The surface this nanobody covers, on a phage protein from Eubacteriales, spans helices, strands and loops. It is rich in acidic side chains, with aromatic rings and arginines among them.

Target sequence: MDKYDKELLKKIDSGEELTRSELCDIIFEFEIERKDGGNRRWSRSVTTISKIGDRYFSTTWEEGLTEYQENEYYYQPVEVEKKTYEKTITVNEWVPVNQESEDK

Starting nanobody: EVQLVESGGGLVQAGGSLGLSCSASGLTSRLRLRGWYRQAPGKQREFVARISSRGSTYYADTVKGRFTISRDNAKNTVYLQMNSLKPEDTAVYYCSSMPGTTAYYWGQGTLVTVSS

In silico complex, binder last:
Amino acid sequence: MDKYDKELLKKIDSGEELTRSELCDIIFEFEIERKDGGNRRWSRSVTTISKIGDRYFSTTWEEGLTEYQENEYYYQPVEVEKKTYEKTITVNEWVPVNQESEDK
Amino acid sequence: EVQLVESGGGLVQAGGSLGLSCSASGLTSRLRLRGWYRQAPGKQREFVARISSRGSTYYADTVKGRFTISRDNAKNTVYLQMNSLKPEDTAVYYCSSMPGTTAYYWGQGTLVTVSS
Repeated sequence: MDKYDKELLKKIDSGEELTRSELCDIIFEFEIERKDGGNRRWSRSVTTISKIGDRYFSTTWEEGLTEYQENEYYYQPVEVEKKTYEKTITVNEWVPVNQESEDK
Repeated sequence: EVQLVESGGGLVQAGGSLGLSCSASGLTSRLRLRGWYRQAPGKQREFVARISSRGSTYYADTVKGRFTISRDNAKNTVYLQMNSLKPEDTAVYYCSSMPGTTAYYWGQGTLVTVSS
């Protein structure tokens, strides 16, 4: 982890707001995952997961969808961790007659 | 102020390959983020690939494993190698760059047509 990365983490830990340039770095230079919200006519909400060292951050921002709409960076990163849990879902499917198996 | 010029588009048969390139010129000599988007007729412009100044790459799921983005900072050029092309890849491909923090700059596009 280089000096810039450490300084960025110190700034986040101190609660100092990141500049637009630093937000762009977190969003784009450290990106490991992104999730796009539904498209609006001019923009869409994006949540990006960034990795800096061994730490993970979630940043929500607005991506412009046209040549006239700029990206907007309204929010600061929030430190996150990956939680894994199981979820039971009910599924329904139509199967051919006599597909009951020997699975007993 | 920043001018992006794409090249390398053309007609190719399905299963074939094309390499696109994008040169940047203008008042900005350093571009933070570079990428490729594409737009098929009647559809919104969709993300294809991007590469950061640190060399980190990200791809749309629809092209992952088939397309490769790279950059040559000395030539101020970004490349998109497209392999295993499908008719669905037919679109105008736009180079994009974000020199600051607020907007993507776009080239005029290069047409890629993939025939079946």

All structures here are predicted, and every outcome is computed from them rather than measured. Residues are numbered sequentially along each chain, without an antibody scheme. Each step mutates the reference, the best design so far, within the binder's recognition loops, CDR1, CDR2 and CDR3.

## Step 1: Arg32 and Leu33

CDR1 takes serine in place of Arg32 and methionine in place of Leu33. The starting design has no reliable placement on the target, so its contacts are unknown. The variant is predicted to bind worse and is dropped. It cannot be placed either, so contacts offer no explanation.

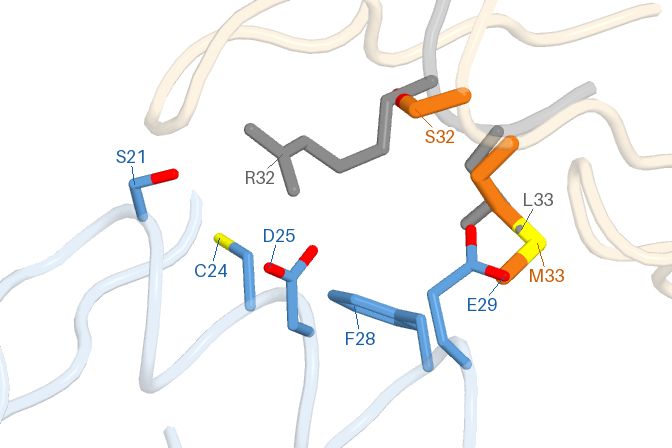
Serine at binder position 32 and methionine at 33 near target Asp25, Phe28 and Glu29, with old side chains gray, new ones orange and target residues blue. In every panel, a dashed line is a polar contact in that particular model; the discussion ignores those that don't recur across predictions.

## Step 2: Ser52 and Arg54

CDR2 receives tyrosine in place of Ser52 and glutamine in place of Arg54, adding a ring and removing a positive charge. With these mutations, the complex is expected to be less stable. Its geometry remains uncertain, and neither mutation can be singled out.

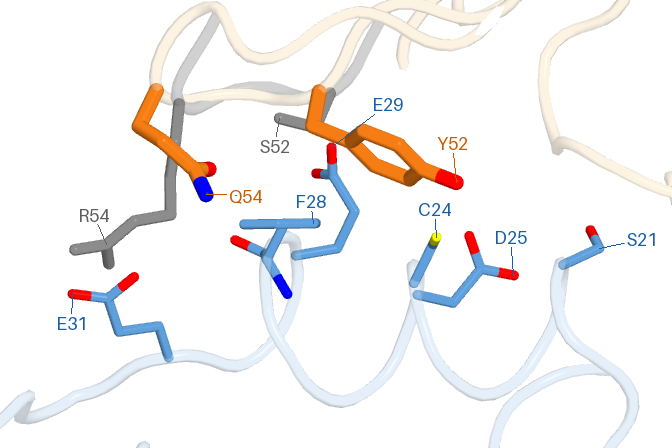
Tyrosine at binder position 52 and glutamine at 54 near target Phe28, Glu29 and Glu31, with the old binder laid onto the new pose.

## Step 3: Ser53

Glutamate in place of Ser53 puts a negative charge in CDR2. Judged against the reference, the variant's predicted hold is looser. Repulsion from the acidic target is plausible, though there is no dependable pose to support it.

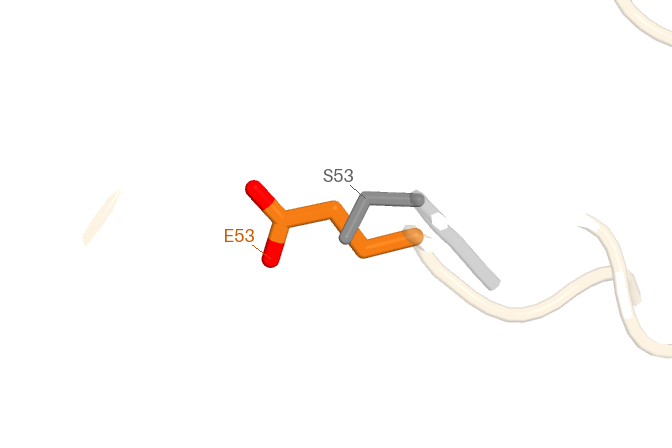
Glutamate at binder position 53, with the old binder laid onto the new pose and no target residue close enough to draw.

## Step 4: Arg54 and Thr102

Glutamate in place of Arg54 reverses a CDR2 charge, while asparagine in place of Thr102 keeps a CDR3 position polar. The variant is expected to fall short of the reference. Added negative charge may again be unwelcome, but the mutations come together and the binder's position is still unresolved.

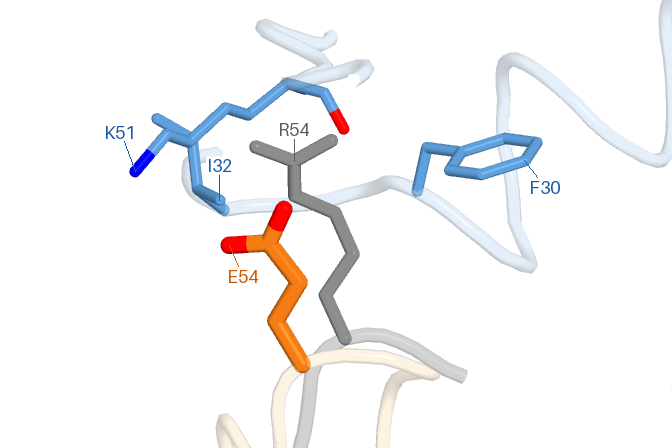
Glutamate at binder position 54 near target Phe30, Ile32 and Lys51, with the old binder laid onto the new pose.

## Step 5: Leu33

Phenylalanine in place of Leu33 brings an aromatic ring to CDR1. The variant is predicted to bind better and becomes the reference. The binder now settles into a credible pose, with Phe33 against target Phe28, a helix residue. Contact between the two nonpolar rings probably helps to seat it.

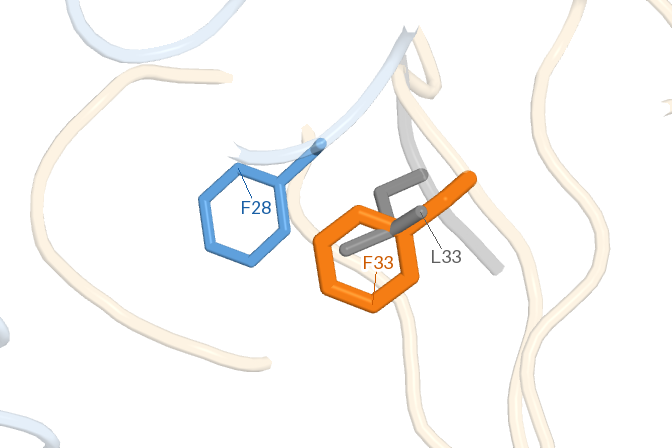
Phenylalanine at binder position 33 beside target Phe28.

## Step 6: Leu31 and Phe33

CDR1 takes isoleucine in place of Leu31, which has no lasting target contact, and alanine in place of Phe33, which rests on target Phe28. The modelled complex becomes far more stable, and both mutations are carried forward.

Ala33 still meets Phe28, and its backbone now hydrogen-bonds to target Glu29, while binder Arg54 loses its backbone bond to that residue. Binder Thr102 takes over from Thr101 against target Arg20 and Cys24. The small methyl group may let the backbone approach more closely, though Ile31, without a steady contact itself, could help by shaping the loop.

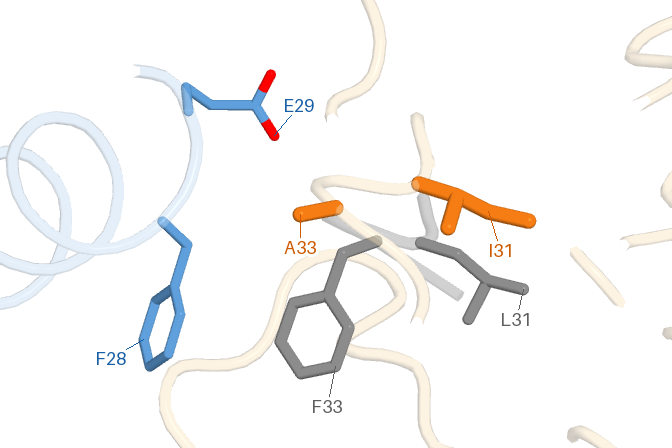
Isoleucine at binder position 31 and alanine at 33, with target Phe28 and Glu29.

## Step 7: Arg50

The mutation is lysine in place of Arg50. This CDR2 arginine lies against target Phe28 and forms a salt bridge with Glu31, close to the like charge of target Arg34. The variant's predicted hold is far looser, and no trustworthy pose remains. Since lysine keeps the charge, the position probably depends on arginine's reach and its flat guanidinium group, which can both pack and donate several hydrogen bonds.

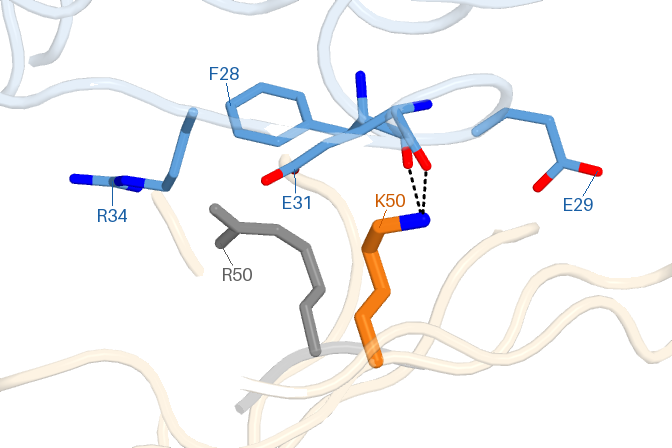
Lysine at binder position 50, with target Phe28, Glu29, Glu31 and Arg34.

## Step 8: Ala33

Isoleucine in place of Ala33 enlarges the residue that touches target Phe28 and bonds to Glu29. The variant is expected to fall far short of the reference, and its placement becomes uncertain. Isoleucine branches right beside the backbone and may obstruct the bond to Glu29. Size alone is an incomplete explanation, since phenylalanine outperforms leucine here.

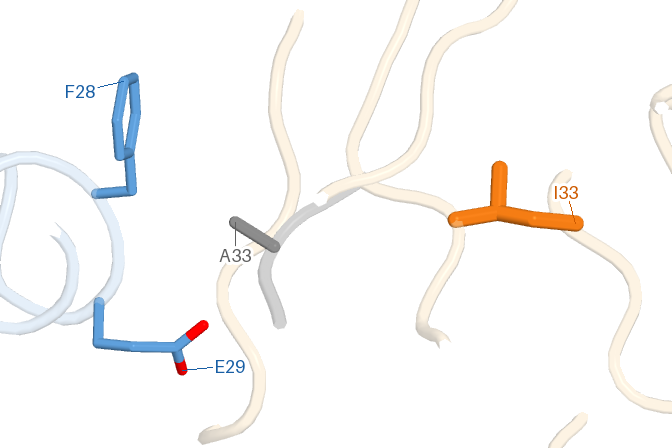
Isoleucine at binder position 33 near target Phe28 and Glu29, with the variant laid onto the earlier pose.

## Step 9: Arg32 and Thr102

The binder takes serine in place of Arg32 and phenylalanine in place of Thr102. Arg32 hydrogen-bonds to target Ser21, touches Cys24 and pairs with Asp25, while Thr102 contacts target Arg20, Cys24 and Tyr73. The variant is predicted to bind far worse and is discarded.

Ser32 only grazes target Glu29. Phe102 lies against target Arg20 and Glu70, with a backbone bond to Asn71. Losing the arginine's salt bridge and hydrogen bonds is a likely cost, though the CDR3 mutation may share the blame.

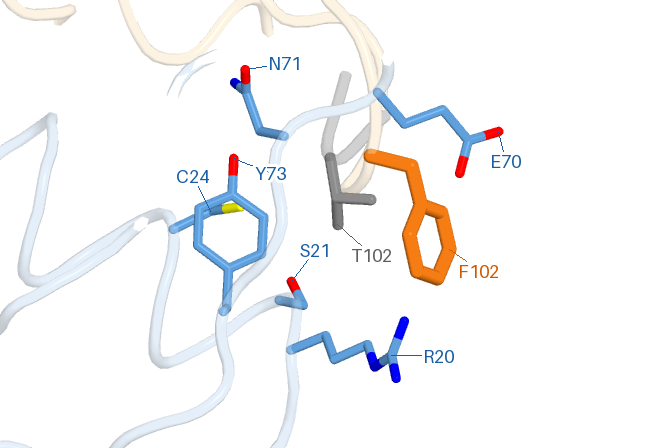
Phenylalanine at binder position 102 among target Arg20, Cys24, Glu70, Asn71 and Tyr73.

## Step 10: Ile31 and Pro99

Leucine in place of Ile31 and glutamate in place of Pro99 alter CDR1 and CDR3 residues that make no consistent target contact. The complex is expected to be far less stable, and no clear pose emerges. Direct contacts do not explain this. Proline may brace CDR3, or the new charge may be repelled, but position 31 could also matter.

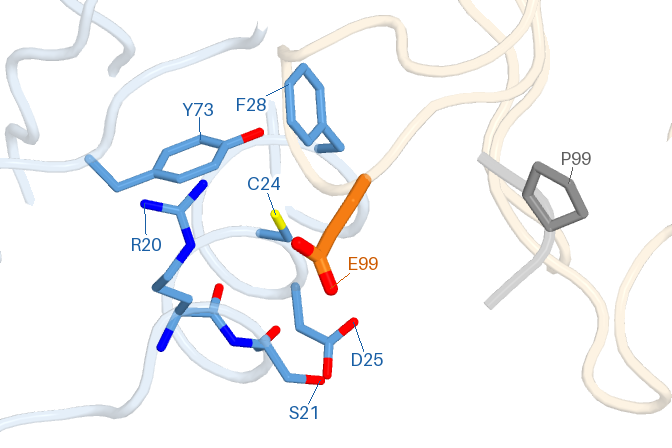
Glutamate at binder position 99 near target Cys24, Asp25 and Phe28, with the variant laid onto the earlier pose.

## Step 11: Ala33 and Tyr58

This step puts leucine in place of Ala33, the partner of target Phe28 and Glu29, and alanine in place of Tyr58. The CDR2 tyrosine lies along target Glu31 through Arg34 and hydrogen-bonds to the Arg34 backbone. Against the reference, the predicted hold is looser.

Leu33 keeps the Phe28 contact but loses the backbone bond to Glu29, which binder Ser52 and Arg54 now engage. Ala58 scarcely reaches target Glu31. From this pair alone, either loss could be responsible.

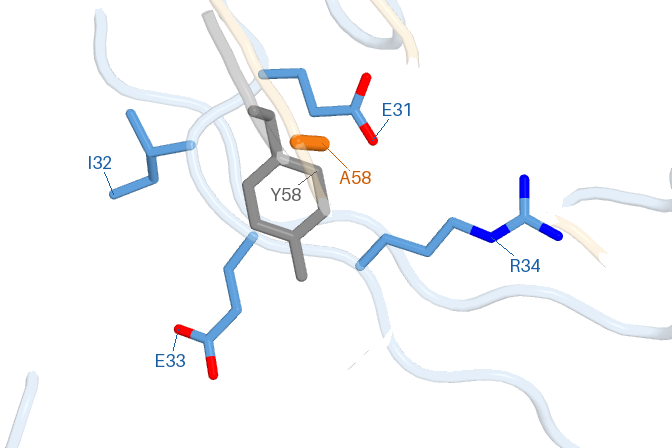
Alanine at binder position 58 beside target Glu31, Ile32, Glu33 and Arg34.

## Step 12: Histidines at 33 and 58

Histidine goes in place of both Ala33 and Tyr58, facing the same two target patches. The variant is expected to fall far below the reference. His33 touches target Phe28 without the Glu29 bond, and His58 retains only target Glu31. Binder Thr102 also loses its hydrogen bonds to target Arg20 and Tyr73, suggesting that the disturbance spreads to CDR3.

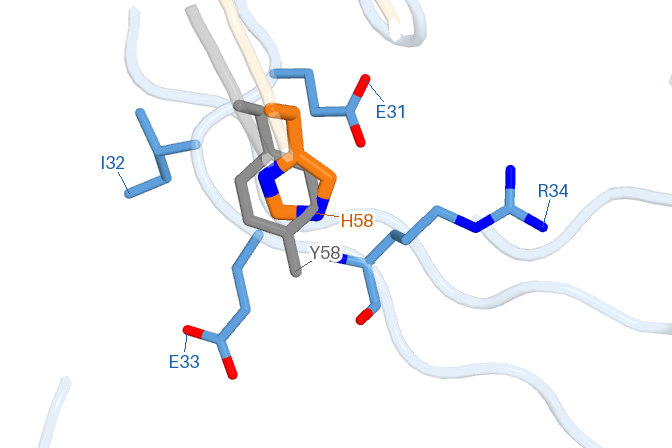
Histidine at binder position 58 beside target Glu31 through Arg34.

## Step 13: Ile31 and Tyr58

The binder takes valine in place of Ile31, which has no regular target partner, and alanine in place of Tyr58, which covers target Glu31 through Arg34. The variant is predicted to bind better and becomes the reference.

Val31 also lacks a steady contact, and Ala58 touches only Glu31. Elsewhere, binder Arg32 and Ser52 gain contacts with target Glu29, and framework Tyr37 hydrogen-bonds to target Arg34, although binder Gln44 and Thr102 lose some packing. The smaller side chains may let the binder seat itself differently. Since Ala58 is tolerated here, Leu33 looks the likelier liability in step 11.

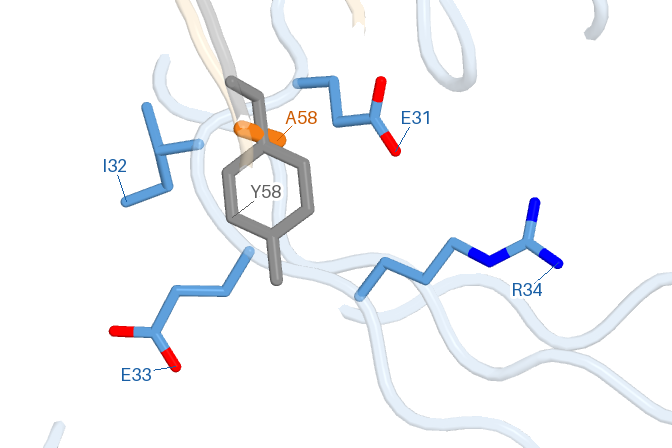
Alanine at binder position 58, with target Glu31 through Arg34.

## Step 14: Arg32 and Arg54

Lysine goes in place of Arg32, the salt-bridge partner of target Asp25, and phenylalanine in place of Arg54, which pairs with target Asp2 and Asp5 and rests on Phe30. The modelled complex is far less stable, and the pose changes. Lys32 now lies against target Phe28 and Glu29, and Phe54 against target Tyr4, Glu29 and Phe30. The new packing apparently cannot replace the lost salt bridges.

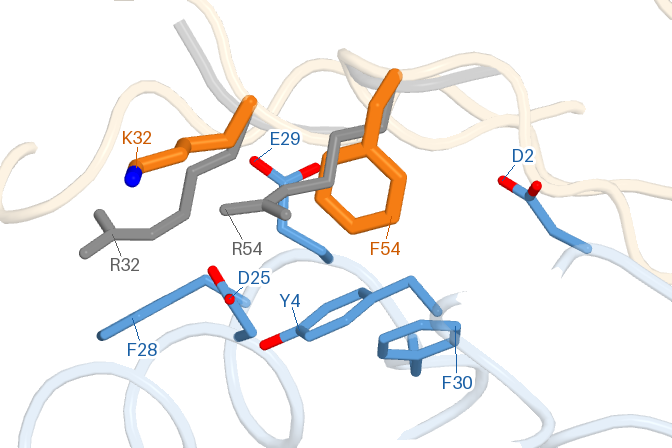
Lysine at binder position 32 and phenylalanine at 54 near target Asp2, Tyr4, Asp25, Phe28 and Phe30, with the old binder laid onto the new pose.

## Step 15: Arg32 and Ala33

Tyrosine in place of Arg32 and leucine in place of Ala33 change the pair that grips the target from Ser21 to Glu29. The predicted hold is far looser than the reference's, and the binder can no longer be placed reliably. Removing the charge opposite target Asp25 while crowding position 33 is a plausible cause.

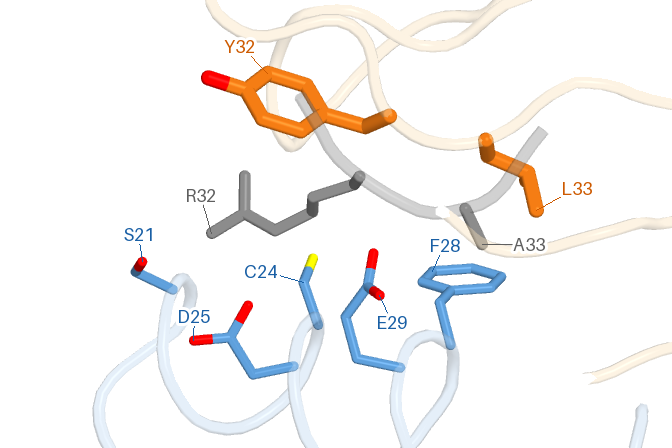
Tyrosine at binder position 32 and leucine at 33, with target Ser21, Cys24, Asp25, Phe28 and Glu29.

## Step 16: Ser56 and Thr101

The mutations are glutamate in place of Ser56 and alanine in place of Thr101. Ser56, in CDR2, hydrogen-bonds to the backbone of target Glu31. Thr101, in CDR3, bonds to target Arg20 and Tyr73 and touches Ser21 and Cys24. The variant is expected to fall short of the reference.

Glu56 merely brushes target Glu31 and Ile32. Ala101 keeps the Tyr73 bond and touches Arg20 without bonding to it. Each mutation removes a hydroxyl, and the lost hydrogen bonds probably contribute.

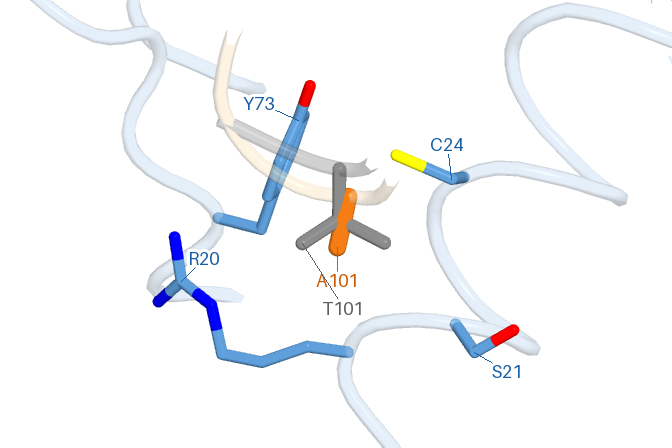
Alanine at binder position 101, with target Arg20, Ser21, Cys24 and Tyr73.

## Step 17: Arg50 and Ser56

Glutamate in place of Arg50 and tryptophan in place of Ser56 alter two partners of target Glu31. The variant is predicted to bind far worse and is set aside. It has no convincing pose, but an acid facing Glu31 would presumably be repelled, and tryptophan may be too large for the serine's site.

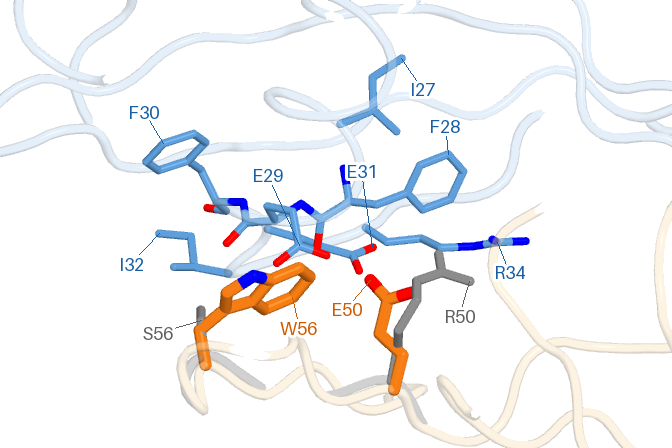
Glutamate at binder position 50 and tryptophan at 56 near target Phe28, Glu31 and Arg34, with the variant laid onto the earlier pose.

## What the predictions favor

The best design comes from step 13 and carries valine in place of Leu31 and alanine in place of both Leu33 and Tyr58. It has a confidently modelled interface and is predicted to bind far better than the starting nanobody.

Final sequence: EVQLVESGGGLVQAGGSLGLSCSASGLTSRVRARGWYRQAPGKQREFVARISSRGSTAYADTVKGRFTISRDNAKNTVYLQMNSLKPEDTAVYYCSSMPGTTAYYWGQGTLVTVSS

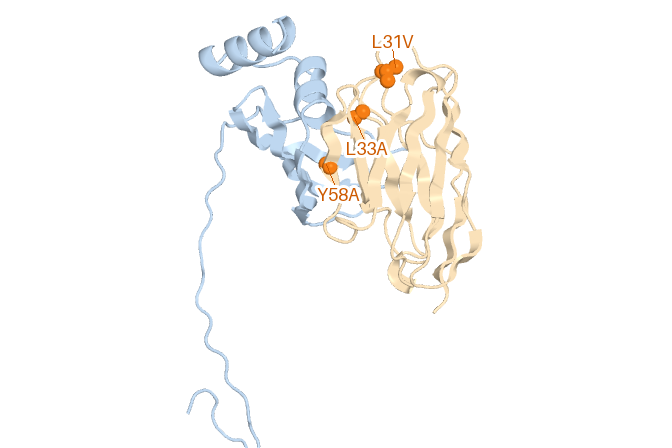
The final complex, with the target pale blue, the binder pale orange and the side chains that differ from the start as orange spheres.

The predictions favor a binder centered on target Phe28 and Glu29. Binder Ala33, Arg50, Met98 and Tyr104 surround the phenylalanine, while Ser52, Ser53 and the backbone of Ala33 hydrogen-bond to the glutamate. Alanine appears best suited to position 33, and alanine suffices at 58 when paired with Val31.

Around this center, the predictions favor arginines at binder positions 32, 50 and 54, which meet target Asp25, Glu31 and the Asp2 and Asp5 pair, respectively. Only Arg50 is tested alone, and even lysine cannot replace it. Small hydroxyl side chains appear to suit positions 56 and 101, and framework Tyr37, Gln44, Arg45, Phe47 and Trp106 extend the interface onto the target's strands and loops.

The predictions argue against enlarging Ala33, giving up these arginines, or adding glutamate to the binder's loops. Every variant that gains a glutamate fares worse, usually alongside another mutation, as might be expected opposite so acidic a surface.